Side-chain substitutions in a minibinder directed at the ribosomal silencing factor RsfS

A tryptophan projects from a β-strand of RsfS, the ribosomal silencing factor of a Tissierellia bacterium, and offers its broad indole ring to an approaching protein. The site around it includes aliphatic and acidic side chains on the strands, and a helical stretch bearing tyrosines, leucines, an arginine and a second tryptophan. The binder considered here is a helical miniprotein of 66 residues.

Target sequence: MNSNDIARLMMKKLKERQGEDLLAYDISTASLGADVLVIATGRNTRHASALADELAELGRDSGLTLASREGRASGGWILLDFESIIVNVLDPQNRDYYALERLWKEYPLLDESSQY

Starting binder sequence: MKRRNKFKEIAKLLVESLAERLEEEAEKSGEKKKTVEKRVEEFRETAQDATPDELIEILRELAKLL

Predicted structure:
Amino acid sequence: MNSNDIARLMMKKLKERQGEDLLAYDISTASLGADVLVIATGRNTRHASALADELAELGRDSGLTLASREGRASGGWILLDFESIIVNVLDPQNRDYYALERLWKEYPLLDESSQY
Amino acid sequence: MKRRNKFKEIAKLLVESLAERLEEEAEKSGEKKKTVEKRVEEFRETAQDATPDELIEILRELAKLL
Repeated sequence: MNSNDIARLMMKKLKERQGEDLLAYDISTASLGADVLVIATGRNTRHASALADELAELGRDSGLTLASREGRASGGWILLDFESIIVNVLDPQNRDYYALERLWKEYPLLDESSQY
Repeated sequence: MKRRNKFKEIAKLLVESLAERLEEEAEKSGEKKKTVEKRVEEFRETAQDATPDELIEILRELAKLL
């Protein structure tokens, strides 16, 4: 299963767990050493933490190594570094304040193109 | 070989992005421009050697100014 396939499983899990404003960027050309960057919003700090926990499990079950988990629930931004995939889960206030997606606007969305 | 900390890398990009937004807003209004420029430069300098927790605090402070 390649990085794109695992990221799509993560997006499906996020949707099932009612994550909001879900984006996945193909960042393979961005010199971060990752193929995909995922952004999601939890309703609050507790929900964001629960989403992150679910994705840590899914990544492990998919054979990824969780290299680090950064951020704090009280900080409203959690980052999971799976090496090939970077996941960001934020609360609504920080999603709006930071506008993390602005950093990646020039990169294609994973699911906006044909998967051929 | 040093392990890359992707949280710090992305957080520093965010610090710069928020600082630019604050500078643009101050320039449009014309008020407090010098104070804003000095504050954001202090945040930029502090961010260079900041820990992940310190970067979160810098981001919170920048967001309060928006």

All structures and effects on binding described here come from computational prediction, not from laboratory measurement. In the starting model, the binder's first helix lies across the strand tryptophan, Trp77 of the target, and its third helix reaches the target's Arg72, Tyr97 and Tyr98. Each mutant is made from, and compared with, the best design so far, termed the reference.

(1) Predicted affinity for the target is reduced after the substitution of binder Ile10 to Val. The isoleucine, in the first helix, rests against target Trp77, Ile86 and Trp104. Valine keeps Trp77 but exchanges the others for Leu79, and binder Arg4 loses its hydrogen bond to the backbone of target Leu32. The shorter side chain probably fits this hydrophobic patch less well, and the starting design remains the reference.

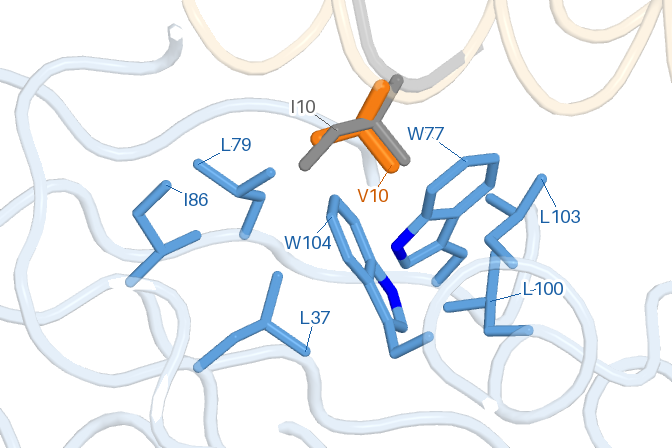
Binder Ile10 to Val, with the old side chain in gray, the new one in orange, and target residues including Trp77, Leu79, Ile86 and Trp104 in blue. Throughout, dashed lines are the polar contacts of just the one model drawn; the text counts only contacts that most of the models share.

(2) With Ser17 to Phe, the modelled association of the binder with the target seems to deteriorate. The serine, further along the first helix, only grazes target Leu103, whereas the phenyl ring lies against both Arg102 and Leu103. The added contact does not explain the poorer result, and the mutant is set aside.

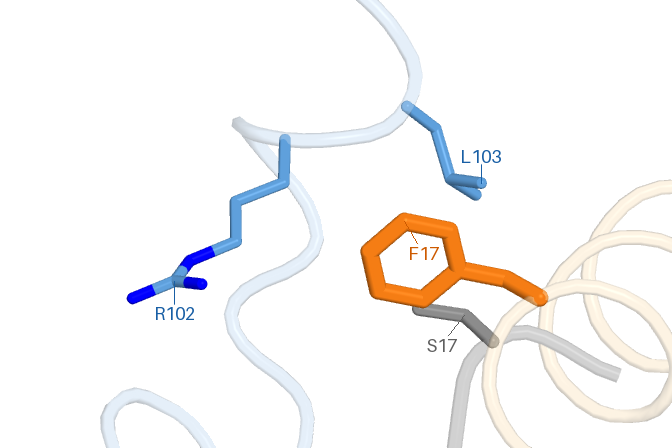
Binder Ser17 to Phe, beside target Arg102 and Leu103.

(3) Computed affinity following Ile10 to Leu turns out lower. Leucine still meets target Trp77 and Trp104 but no longer Ile86, and binder Ala11 loses its contact with Trp77. Since leucine and isoleucine are isomers, the result suggests that the shape of this side chain matters as well as its hydrophobicity.

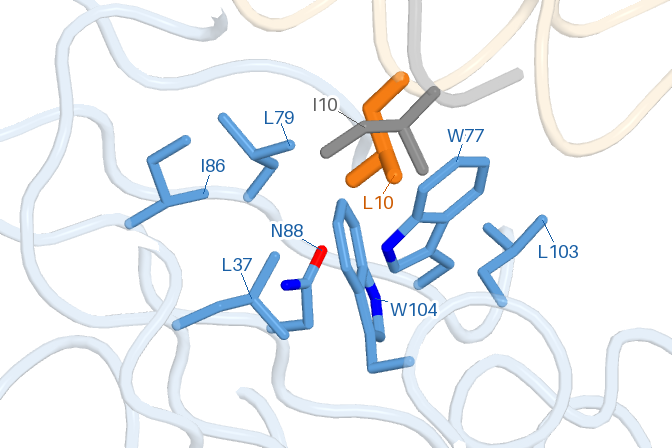
Binder Ile10 to Leu, among target residues including Trp77, Ile86 and Trp104.

(4) The Ala11 to Lys mutant is expected to bind far less tightly than the reference. The methyl group of this first-helix alanine sits against target Trp77, and with lysine the binder cannot be placed reliably on the target. A long, charged side chain is plausibly hard to accommodate so near the indole ring.

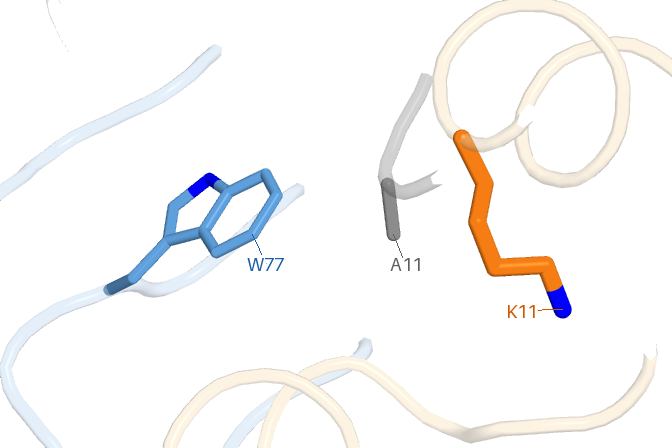
Binder Ala11 to Lys, next to target Trp77.

(5) After Ala11 to Ser, predicted affinity is reduced. Serine adds only a hydroxyl group, yet the alanine's packing against target Trp77 dwindles to a marginal touch. Taken with the lysine mutant, this suggests a preference for a side chain that is both small and nonpolar, and alanine is retained.

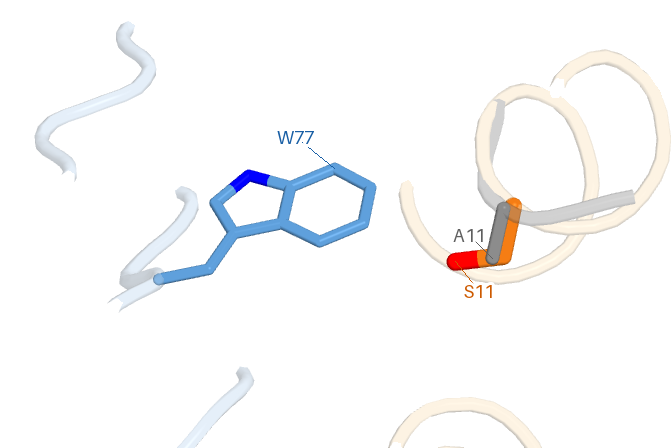
Binder Ala11 to Ser, shown with target Trp77.

(6) With Lys6 to Gly, the modelled association seems to deteriorate sharply. At the start of the first helix, the lysine lies along target Asp81 and Ile86, forms a salt bridge with Asp81 and donates a hydrogen bond to the backbone of Glu83. The glycine mutant yields no dependable model of the complex. Glycine can supply none of these side-chain interactions and also tends to loosen helices, so either effect may contribute.

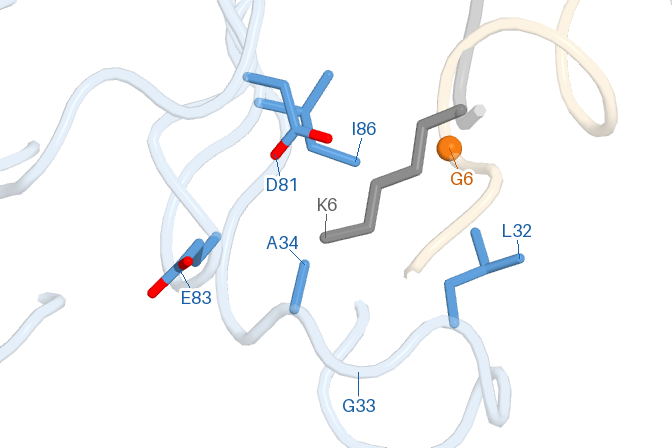
Binder Lys6 to Gly, with target residues including Asp81, Glu83 and Ile86.

(7) Computed affinity following Phe7 to Ala turns out much lower. The ring of this first-helix residue covers Glu70, Trp77 and Leu79 on the target's strands, and without it the prediction settles on no convincing arrangement of the two proteins. A methyl group presumably buries too little of this surface to replace it.

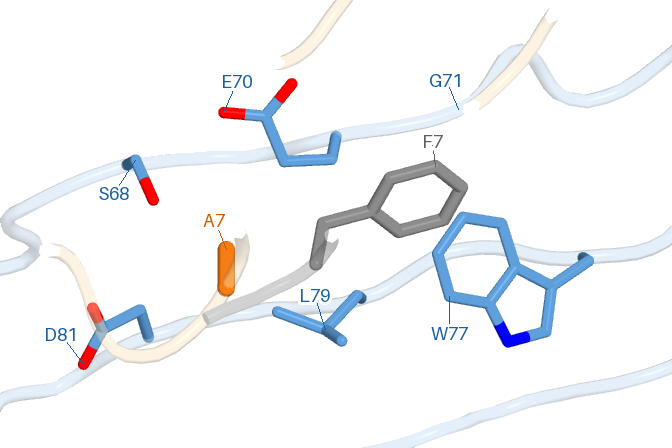
Binder Phe7 to Ala, with target residues including Glu70, Trp77 and Leu79.

(8) The Asn5 to Ser mutant is predicted to bind more tightly than the reference. In the loop just before the first helix, the asparagine scarcely meets target Glu70, whereas serine forms a hydrogen bond with it. Elsewhere, binder Lys6 gains contact with target Leu79, and binder Arg4 ceases to rest against target Leu32. A well-placed hydroxyl group is a likely source of the gain, and this mutant becomes the reference.

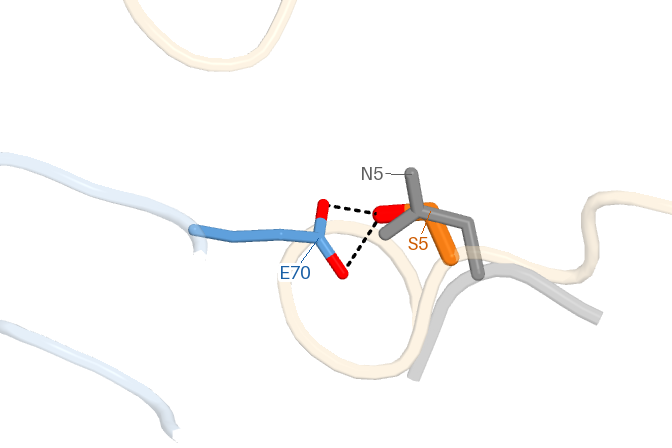
Binder Asn5 to Ser, beside target Glu70.

(9) Predicted affinity is greatly reduced after Glu9 to Asn. The glutamate, in the first helix, leans on Leu32 in a target loop, probably through its methylene groups, while the asparagine mutant has no well-defined position on the target. Asparagine is shorter, uncharged and less favorable in a helix, but the leucine contact alone hardly explains so large an effect.

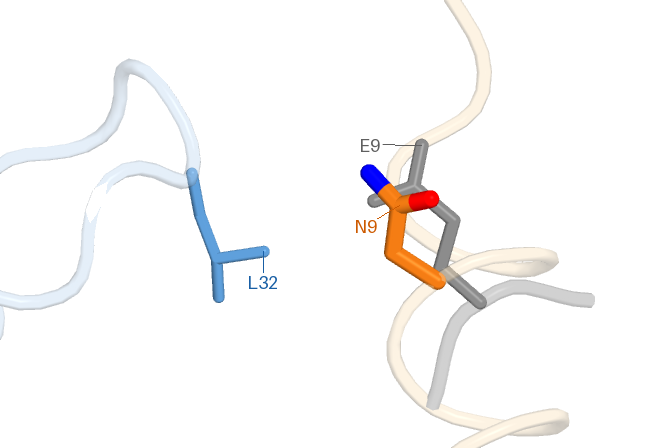
Binder Glu9 to Asn, next to target Leu32.

(10) With Ile10 to Val, now in the presence of Ser5, the modelled association again seems to deteriorate. In this reference the isoleucine touches target Leu32, Trp77 and Trp104. Valine instead meets Trp77 and Leu79, and binder Lys6 loses its own contact with Leu79. In both backgrounds valine gives up Trp104, which supports the inference that it is too short.

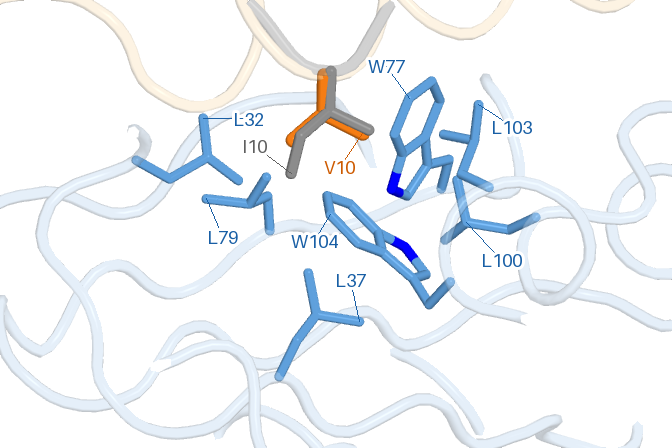
Binder Ile10 to Val, with target residues including Leu32, Trp77, Leu79 and Trp104.

(11) Computed affinity following Ser5 to Thr turns out lower. Threonine also carries a hydroxyl group, but the hydrogen bond to target Glu70 disappears and no persistent contact replaces it. Binder Lys6 loses target Leu79, while binder Ile10 regains target Ile86. The extra methyl group may turn the hydroxyl away or alter the loop, and serine is kept.

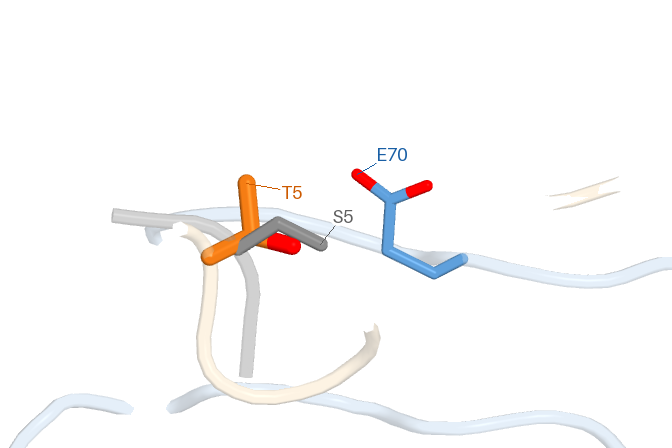
Binder Ser5 to Thr, shown with target Glu70.

(12) The Leu59 to Lys mutant is expected to bind less tightly than the reference. Either residue at this third-helix position lies against target Tyr98, but the surrounding interface shifts. Binder Phe7, Leu13 and Ile56 gain contacts with target Arg72, Trp104 and Tyr98, respectively, while binder Glu9, Ala11 and Ala63 lose theirs with target Leu32, Trp77 and Tyr97. A flexible, charged chain appears to be a poorer partner for the tyrosine than leucine is.

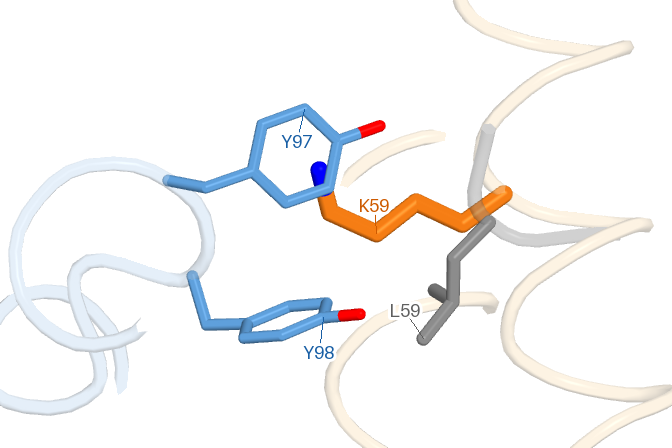
Binder Leu59 to Lys near target Tyr97 and Tyr98, with the old binder superimposed on the new pose.

(13) After Ile10 to Phe, predicted affinity is greatly reduced. Isoleucine fits among target Leu32, Trp77 and Trp104, whereas phenylalanine leaves the binding geometry unresolved. The rigid ring is probably too bulky for this space. Together with the valine and leucine mutants, this points to a narrow tolerance for both size and branching.

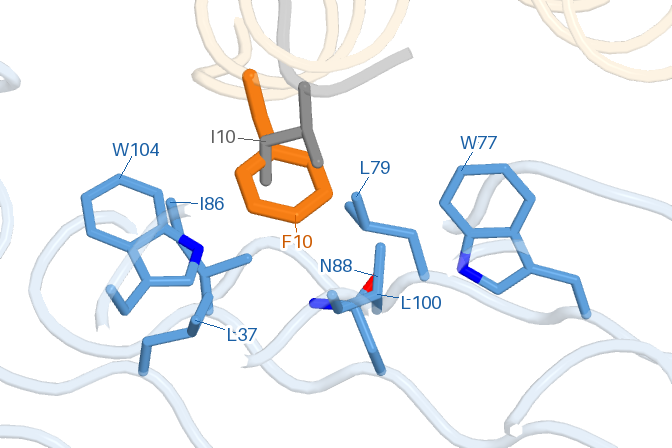
Binder Ile10 to Phe, among target residues including Leu37, Trp77, Ile86 and Trp104.

(14) With Leu14 to Gly, the modelled association seems to deteriorate severely. From the first helix, the leucine bridges target Trp77 and the helical residues Tyr98, Leu100 and Leu103. No trustworthy complex emerges with glycine, which would be expected both to leave a gap in this hydrophobic cluster and to weaken the binder's helix.

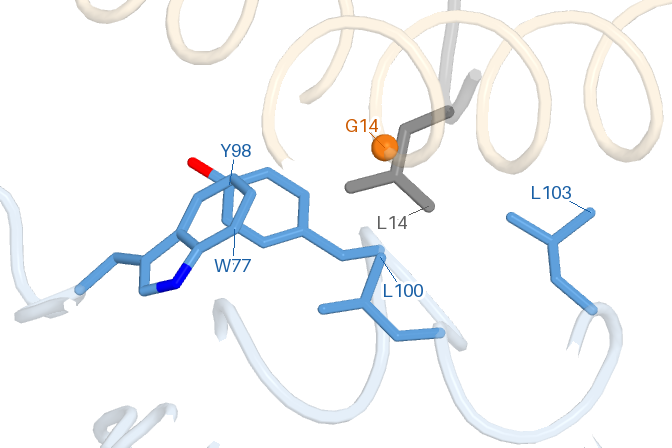
Binder Leu14 to Gly, with target Trp77, Tyr98, Leu100 and Leu103.

(15) Computed affinity following Ala63 to Ile turns out higher. Near the end of the third helix, alanine reaches only target Tyr97, while isoleucine extends across Tyr97 and Tyr98. Binder Ala11 loses its contact with target Trp77, but fuller burial of the tyrosine rings apparently outweighs this. Ile63 joins Ser5 in the new reference.

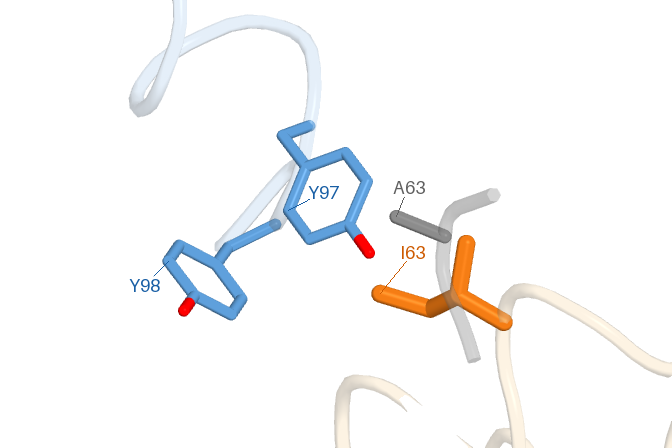
Binder Ala63 to Ile, beside target Tyr97 and Tyr98.

(16) The Lys6 to Arg mutant is predicted to bind about as well as the reference. Arginine preserves the salt bridge to target Asp81 and the packing against Leu79, Asp81 and Ile86. It adds hydrogen bonds to the backbone of target Leu32 and Glu83, and its own backbone bonds to Glu70. Binder Ile10 and Leu13 pick up target Trp104 and Leu32, respectively, but binder Glu9 loses Leu32 and binder Asp53 loses its salt bridge to target Arg72. These changes may offset one another, with either long cation serving the position, and the reference keeps lysine.

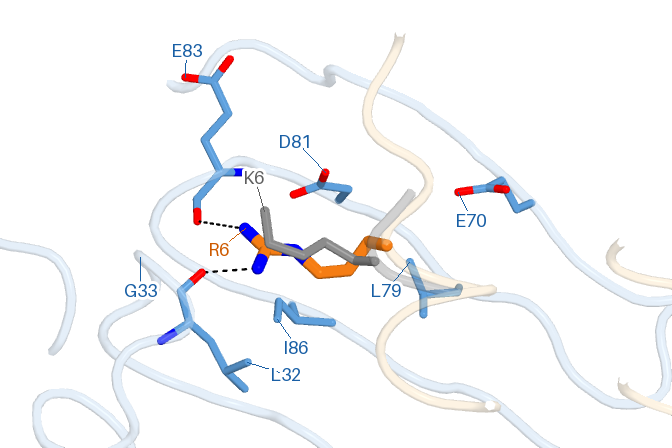
Binder Lys6 to Arg, with target residues including Leu32, Glu70, Asp81 and Glu83.

(17) Predicted affinity is improved after Ser17 to Phe in the reference carrying Ser5 and Ile63. As in mutant 2, a glancing contact with target Leu103 gives way to a ring lying against Arg102 and Leu103. The backbone of binder Lys6 also gains a hydrogen bond to target Glu70, while target Arg72 loses its salt bridge with binder Asp53 and now lies near the like charge of binder Arg60. An aromatic ring can pack well against arginine and leucine, but it has the same partners in the unfavorable mutant 2, so these contacts do not explain the reversal. The benefit appears to depend on the rest of the binder, and the substitution is retained.

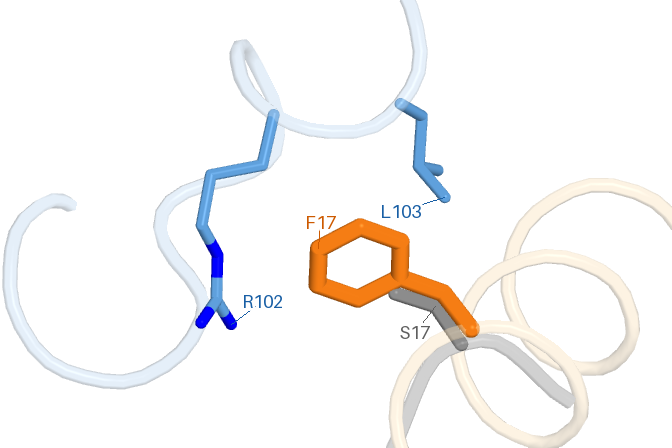
Binder Ser17 to Phe, shown with target Arg102 and Leu103.

The best design overall combines Asn5 to Ser, Ser17 to Phe and Ala63 to Ile. It is predicted to bind far better than the starting design, and its interface is modelled with confidence.

Final binder sequence: MKRRSKFKEIAKLLVEFLAERLEEEAEKSGEKKKTVEKRVEEFRETAQDATPDELIEILRELIKLL

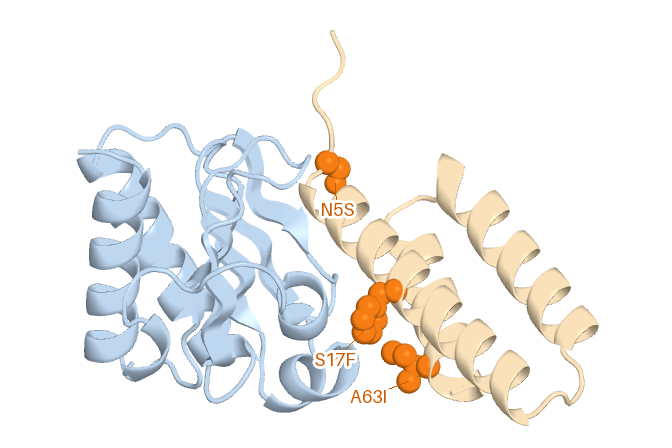
The whole final complex, with the target in pale blue, the binder in pale orange, and the substituted side chains Ser5, Phe17 and Ile63 as orange spheres.

Along the target's strands, the predictions favor a long, positively charged side chain at binder position 6, where lysine or arginine pairs with Asp81, and an aromatic ring at position 7 to cover Glu70, Gly71, Trp77 and Leu79. Serine is preferred to asparagine or threonine at position 5. In the final model it hydrogen-bonds to target Glu70, as do the backbones of binder Lys6 and Phe7. Binder Arg3 also engages target Ala67, Ser68 and Asp81, and binder Ile56 meets target Arg72 and Trp77, although neither position is tested by substitution.

Against the target's helical stretch, the predictions favor substantial nonpolar side chains. Binder Leu14 meets Tyr98 and Leu103, binder Leu59 and Ile63 together cover Tyr97 and Tyr98, and the untested binder Leu13 lies against Leu103 and Trp104. Phenylalanine at position 17 extends this surface to target Arg102, but is favored only in the background containing Ser5 and Ile63.

The predictions also favor keeping binder Glu9, Ile10 and Ala11, since every replacement tried fares worse, even though none of them is among the contacts of the final model. The changes they most strongly disfavor are removing the large side chains at positions 6, 7 and 14, placing asparagine at 9, and introducing phenylalanine at 10 or lysine at 11, beside the target's Trp77.